User: How can a nanobody grip a mostly helical patch where greasy methionine, leucine and proline side chains lie among acids and an amide? The target is an acylphosphatase from Betaproteobacteria.

Target: MPELHVIVSGRVQGVGFRDATQDMGQQLGLAGWVRNRSDGTVQVYARGEAPMLGELRAWLASGPPLARVDGVLDLPVSGNERSISPSQSFARLPTL

Starting nanobody: QVQLVESGGGSVQPGGSLRLSCVVSGYTFPIRVRGWFRQVPGKGLEWVSGINPATGETYYADSVKGRFTISQDNAKNTVYLQMNSLKPEDTAMYYCAALLFDSSANKYYRYWGKGTQVTVSS

Modelled complex:
């Protein structure tokens, strides 16, 4: 099953990014999660149909109106990201 | 009003070919994805293939890779599905779908055609 794992950098915390990402993931029918990182980035994991993952990736390049996205960087998918993902929903996880 | 109209379904023997077409009209937001789903009676909807109209990037379910080819003609607002090496398992109602995005409302809309039947049998 196709997967997406990215780090989003820029002015991306404190701007509603996690809630907006959760909403977009749900609208696209994707399962996964989003969380803040202590280094100021936002981490996103998603799985589902490849064209819907492509749409989420494109949306993350802009984010919600108050965000300024400087980059979207691919990360490897490990068992940890997959194992904490809900099977049918898109979750907002605590800051790590 | 957004409309999707499929054509090209029919009956064919195993190993045969069919080409489906879908014309999209009446949309006011950009189409982000065009594609095909299918449904065997009594079973859930299965995603088959998709294409991004702006980039031409194509996507396929594993069950159809190497046998089906999606393409588009943007001037005609038409997406095609060339189906080769058809198997009895490909028998289904095939639905065209389009995913539109309203950037001002931050909202996706998905529209469906009425479907075209594909039957693969001896």
């Amino acid at each position: 099953m196709p997967e997406l794992h990215v780090i989003v950098s820029g002015r991306v915390q404190g701007v509603g990014f996690r809630d907006a990402t959760q909403d977009m993931g749900q609208q696209l029918g994707l399962a996964g999660w989003v969380r803040n990182r202590s280094d100021g980035t936002v981490q996103v994991y998603a799985r589902g149909e490849a064209p819907m993952l492509g749409e989420l990736r494109a949306w993350l390049a802009s984010g919600p109106p108050l965000a300024r996205v400087d980059g979207v960087l691919d990360l490897p998918v490990s068992g940890n990201e997959r194992s904490i993902s809900p099977s049918q929903s898109f979750a907002r996880l605590p800051t790590l | 009003q957004v409309q999707l109209v499929e054509s090209g379904g029919g009956s064919v023997q195993p190993g045969g070919s069919l080409r489906l077409s879908c014309v999209v009209s009446g949309y006011t937001f950009p189409i982000r994805v065009r594609g095909w789903f299918r449904q065997v009676p009594g079973k859930g909807l299965e995603w088959v293939s998709g294409i991004n109209p702006a980039t031409g990037e194509t996507y396929y379910a594993d069950s159809v890779k190497g046998r089906f080819t999606i393409s588009q003609d943007n001037a005609k607002n038409t997406v095609y599905l060339q189906m080769n090496s058809l198997k009895p398992e490909d028998t289904a109602m095939y639905y065209c779908a389009a995913l539109l995005f309203d950037s001002s409302a931050n909202k996706y809309y998905r529209y469906w055609g009425k479907g075209t039947q594909v039957t693969v049998s001896s």

Advisor: It needs to cover the nonpolar surface while giving polar groups partners. Here CDR3 lies against target M24, Q27, L28 and W59, while several parts of the binder meet the stretch from target E49 to E55. Numbering runs sequentially along each chain, without an antibody scheme. All structures and changes in binding are computed, not measured.

User: Binder R34, in CDR1, has no lasting contact with the target. What does R34M do?

Advisor: It is expected to reduce affinity. Methionine makes no stable contact either, but the binder shifts and its V33 leaves target P51. Arginine may support the loop indirectly.

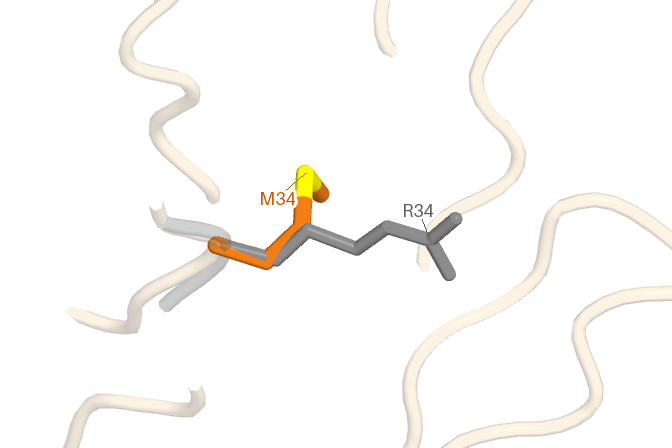
R34M, with the old side chain gray and the new orange; target residues, blue in other close-ups, are too distant to draw. These views use one predicted model apiece and draw its polar contacts as dashes; a bond that most other predictions lack is treated as absent in the text.

User: And R32K+Y108S+R110D? R32 forms a salt bridge with target E55, and R110 grazes target M52. Y108 rests on target M24, L28 and E55, hydrogen bonding to E55 and, through backbone, Q27.

Advisor: This comes out far behind in the prediction, with no reliable binding arrangement. Losing the ring and adding an acid near an acidic surface could both hurt.

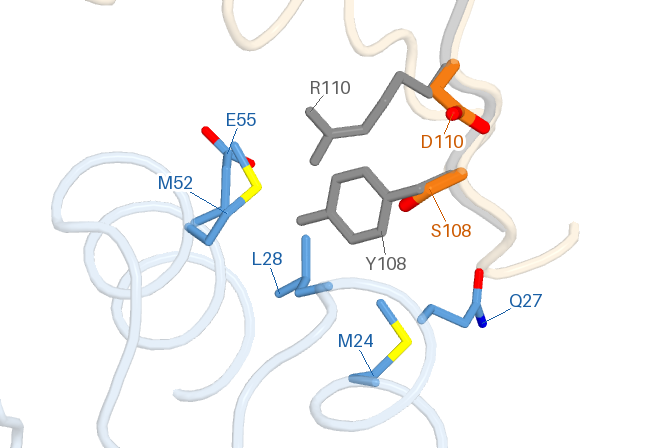
Y108S+R110D overlaid on the earlier pose, with target M24, Q27, L28, M52 and E55.

User: What about Y59F+F101V? Y59, in CDR2, covers target A50 and P51, while F101, in CDR3, meets target M24.

Advisor: Predicted affinity falls sharply, and the binder's placement becomes uncertain. The missing hydroxyl, the smaller side chain at 101, or both may be responsible.

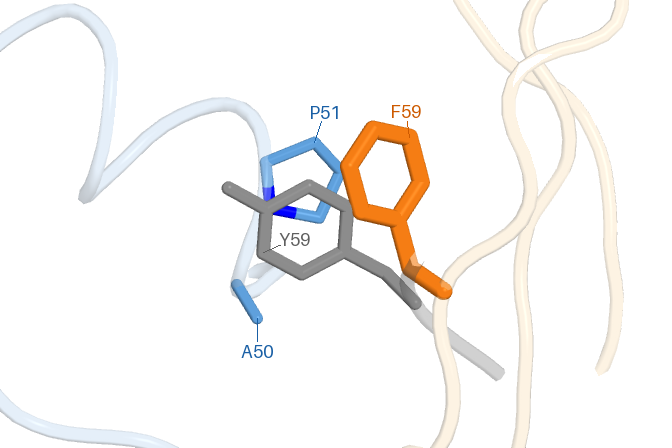
Y59F beside target A50 and P51.

User: In N52W+T55N+L100F, only CDR2's N52 starts out touching the target, faintly, at E55. What happens?

Advisor: The design comes out behind. W52 reaches target G54 and A58, and binder N106 replaces F101 against target M24. The bulky indole may nudge the interface out of its preferred fit.

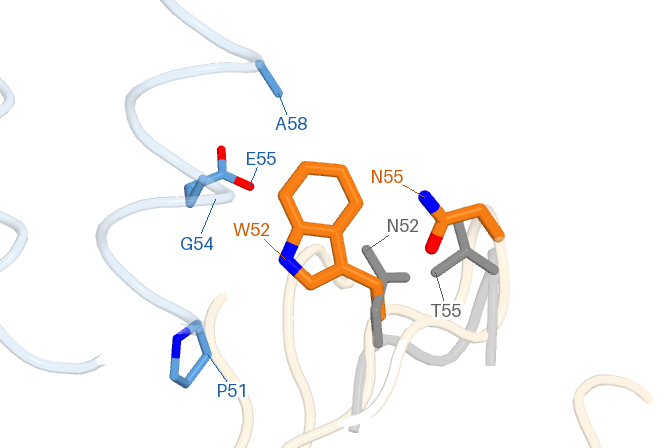
N52W+T55N with target P51, G54, E55 and A58.

User: K107, in CDR3, only brushes target Q27. How does K107N fare?

Advisor: It is expected to reduce affinity greatly, and no dependable complex emerges. So light a contact hardly explains this, though a long, positive side chain may suit the loop or the acidic site.

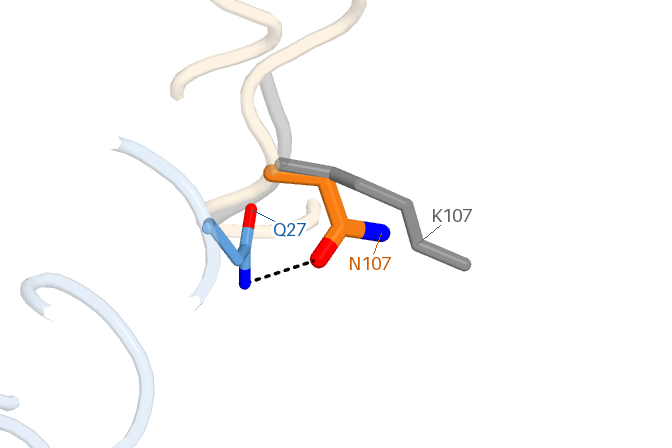
K107N beside target Q27.

User: N106 has a hydrogen bond to target W59 and a backbone one to target Q27. What about N106H?

Advisor: It falls behind in the prediction, without a well-defined pose. A ring probably cannot reproduce the small amide's hydrogen-bonding geometry.

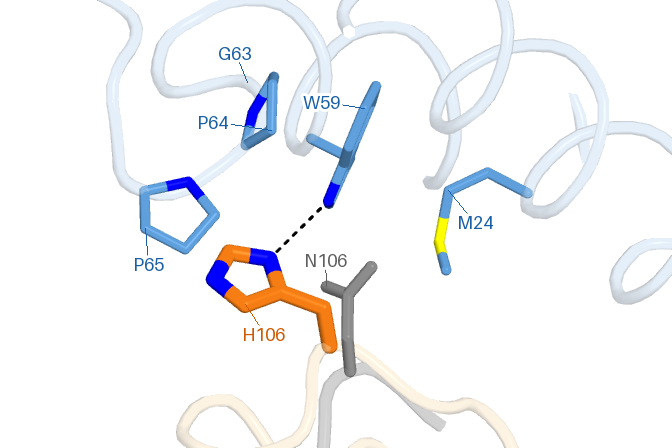
N106H among target M24, W59, G63, P64 and P65.

User: And N52T alone, at the position that skims target E55?

Advisor: This is expected to enhance affinity and becomes the best design so far. T52 has no persistent contact; binder N106 gains target M24, while binder V33 loses target P51. The contacts offer no clear explanation, though threonine may help shape CDR2.

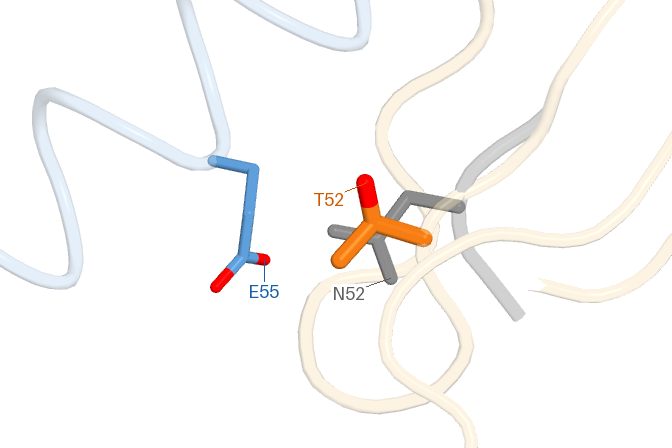
N52T near target E55.

User: Keeping N52T, what does V33M+Y59T+F101M do? V33 touches target M52, Y59 target A50 and P51, and F101 target M24 and W59.

Advisor: It comes out far behind, with no trustworthy placement. Removing two aromatic rings plausibly costs packing, although the longer side chain at 33 could also interfere.

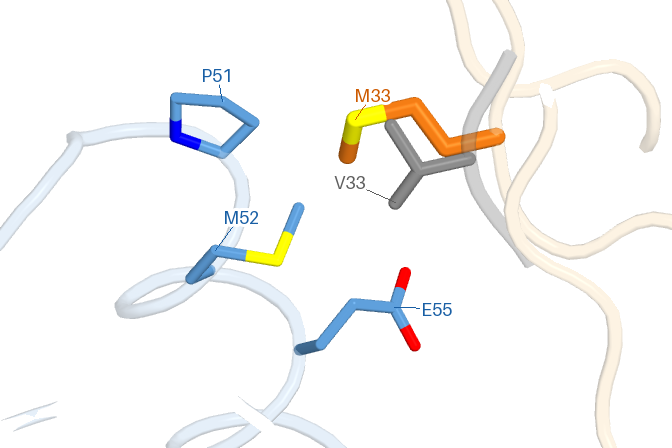
V33M with target P51, M52 and E55.

User: How about Y59H+L99M+N106M? Y59 covers target A50 and P51, L99 meets target M52, and N106 contacts target M24, Q27 and W59.

Advisor: A large loss of affinity is predicted, and the pose is unresolved. Methionine cannot replace the amide's hydrogen bonding, but the other mutations may contribute.

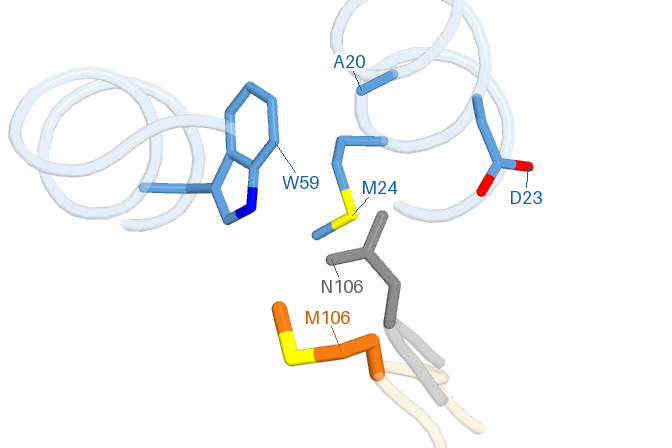
N106M among target A20, D23, M24 and W59.

User: What of K107R+Y108F? K107 grazes target Q27. Y108 lies against target M24, Q27, L28 and E55, with hydrogen bonds to Q27 and E55.

Advisor: The pair comes out ahead and joins N52T in the best design so far. R107 now rests against target Q27. F108 keeps the packing and backbone bond but loses the hydrogen bond to target E55. Binder V33 regains target P51, and binder F101 leaves target M24. Arginine's broad tip may fit better, and the hydroxyl appears dispensable, but neither mutation is isolated.

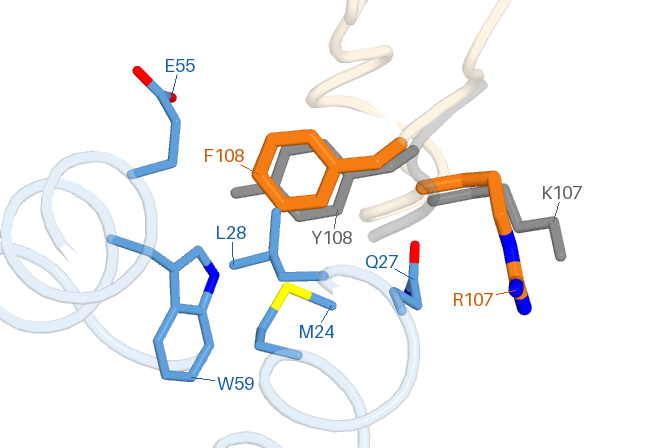
K107R+Y108F with target M24, Q27, L28, E55 and W59.

User: From there, T52P+N106T+F108L? T52 brushes target E55, N106 contacts target M24, Q27 and W59, and F108 covers target M24, Q27, L28 and E55.

Advisor: Expected affinity drops steeply, leaving no convincing pose. Threonine may not reach target W59, leucine offers less flat surface, and proline could distort CDR2.

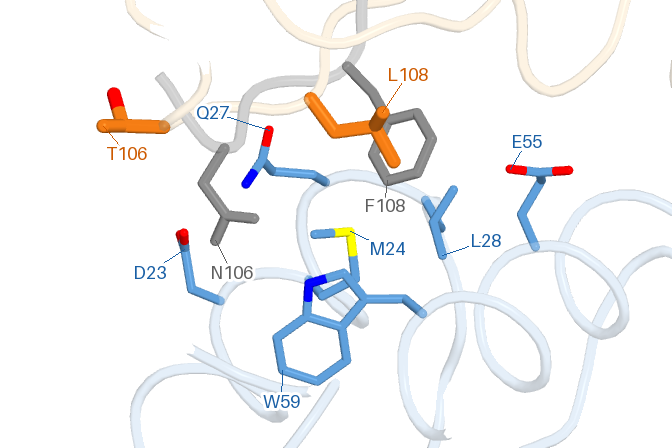
N106T+F108L with target D23, M24, Q27, L28, E55 and W59.

User: P53V+T55N changes two CDR2 residues with no consistent target contact. Does it matter?

Advisor: Predicted affinity is essentially unchanged, so neither is kept. Both still lack stable contacts, which may explain the tolerance, though binder V33 slips off target P51.

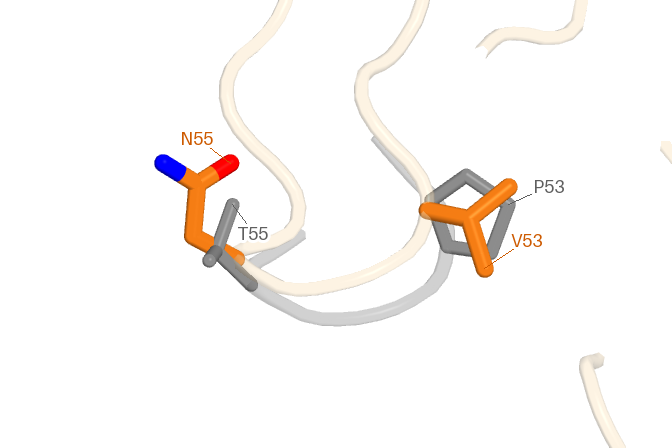
P53V+T55N, with no target residue near enough to draw.

User: And N106V+R107G+R110T? N106 contacts target M24, Q27 and W59, R107 leans on target Q27, and R110 skims target L28 and M52.

Advisor: The prediction puts it far behind and cannot place it reliably. Losing an amide and two positive charges while adding a flexible glycine may unsettle CDR3.

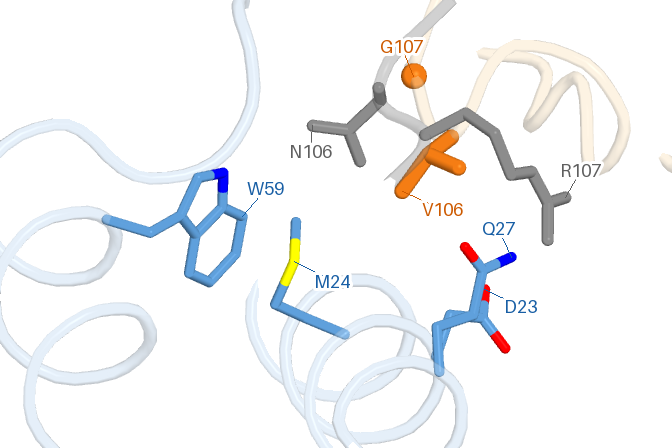
N106V+R107G with target D23, M24, Q27 and W59.

User: What about R32Y+V33S+F108R? All three touch target E55, R32 through its salt bridge. V33 also meets target P51 and M52, and F108 target M24, Q27 and L28.

Advisor: This is expected to reduce affinity severely, with no clear binding geometry. Likely costs are removing the salt bridge and putting a charge against nonpolar surface.

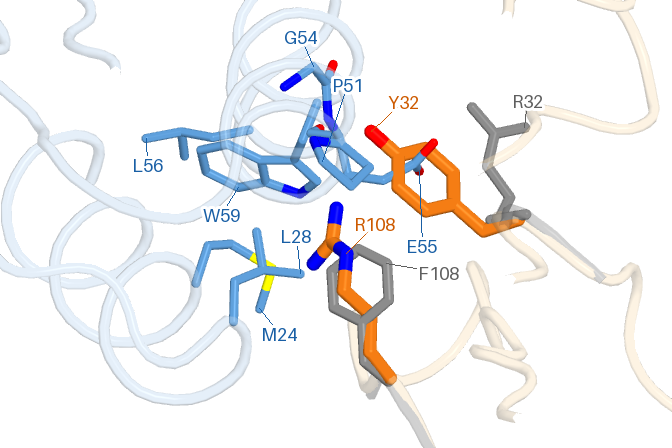
R32Y+F108R overlaid on the earlier pose, with target residues including M24, L28, P51 and E55.

User: How does V33L+E57V+T58I fare? V33 touches target P51, M52 and E55, while the two CDR2 residues make no sustained contact.

Advisor: It comes out ahead, and all three carry forward. Yet L33 retains only target P51, V57 and I58 gain no stable contact, binder W47 loses target E49, and binder F108 loses target E55. Contacts do not explain the gain; removing the charge of binder E57 might ease repulsion from this acidic site.

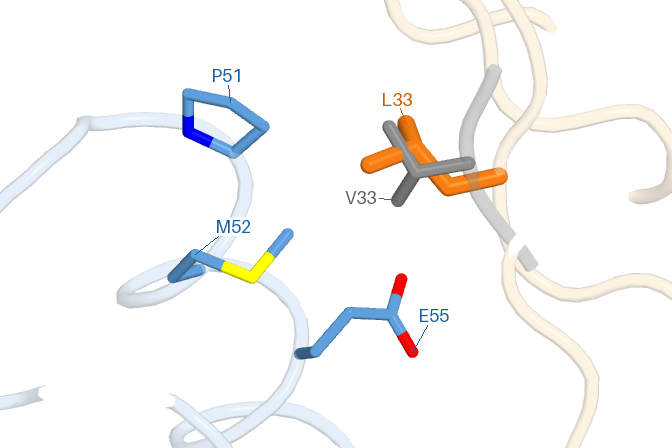
V33L beside target P51, M52 and E55.

User: And Y59L+R107K, where Y59 covers target A50 and P51, and R107 lies along target Q27?

Advisor: Much weaker binding is predicted. L59 holds target P51 but loses A50, and K107 only grazes target Q27. Thinner packing at both spots may add up.

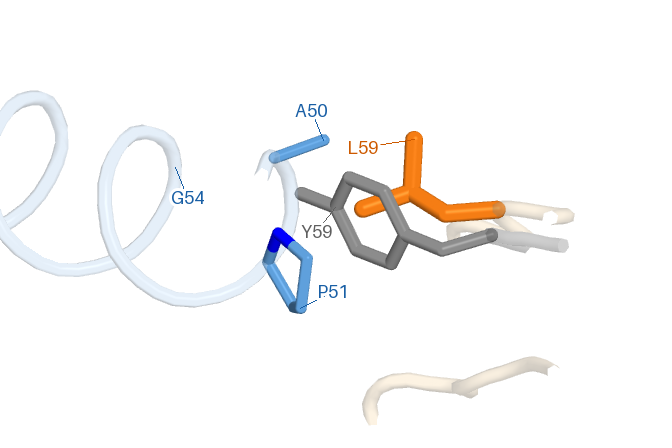
Y59L with target A50, P51 and G54.

User: What does F101S+R107Y do? F101 now sits against target W59, and R107 against target Q27.

Advisor: It lands far behind, without a credible pose. Serine probably leaves the tryptophan uncovered, and tyrosine lacks arginine's charge, but their effects cannot be separated.

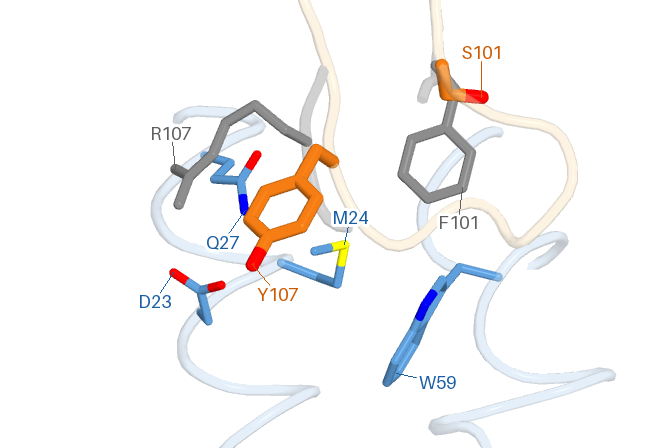
F101S+R107Y with target D23, M24, Q27 and W59.

User: Which design is best overall?

Advisor: The one carrying V33L+N52T+E57V+T58I+K107R+Y108F, which comes out far ahead of the start in the prediction and has a confidently modelled interface.

Its sequence: QVQLVESGGGSVQPGGSLRLSCVVSGYTFPIRLRGWFRQVPGKGLEWVSGITPATGVIYYADSVKGRFTISQDNAKNTVYLQMNSLKPEDTAMYYCAALLFDSSANRFYRYWGKGTQVTVSS

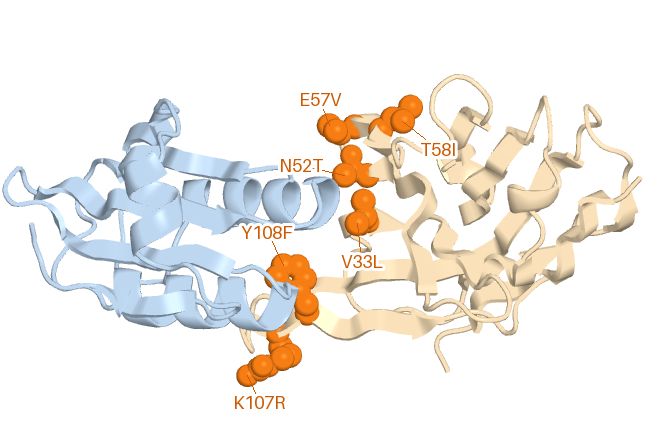
The whole final complex, with the target pale blue, the binder pale orange and the changed side chains as orange spheres.

User: So what does this target want from a binder?

Advisor: The predictions favor nonpolar cover with a few well-placed polar groups. In CDR3, that means aromatic F108 over target M24 and L28, aromatic F101 against target W59, the small amide of N106 hydrogen bonding to that tryptophan, and long, positive R107 along target Q27. Binder positions 106 and 108 also make backbone hydrogen bonds to that glutamine.

Across the site, they favor binder Y59 over target A50 and P51, hydrophobic L33 and framework W47 around that proline, L99 on target M52, and R32 paired with target E55. Threonine is preferred to asparagine at binder 52.

Single mutations argue against methionine at binder 34, histidine at 106 and asparagine at 107. Combined mutations suggest, less directly, avoiding replacements for binder R32 or Y59 and any loss of the rings at 101 and 108.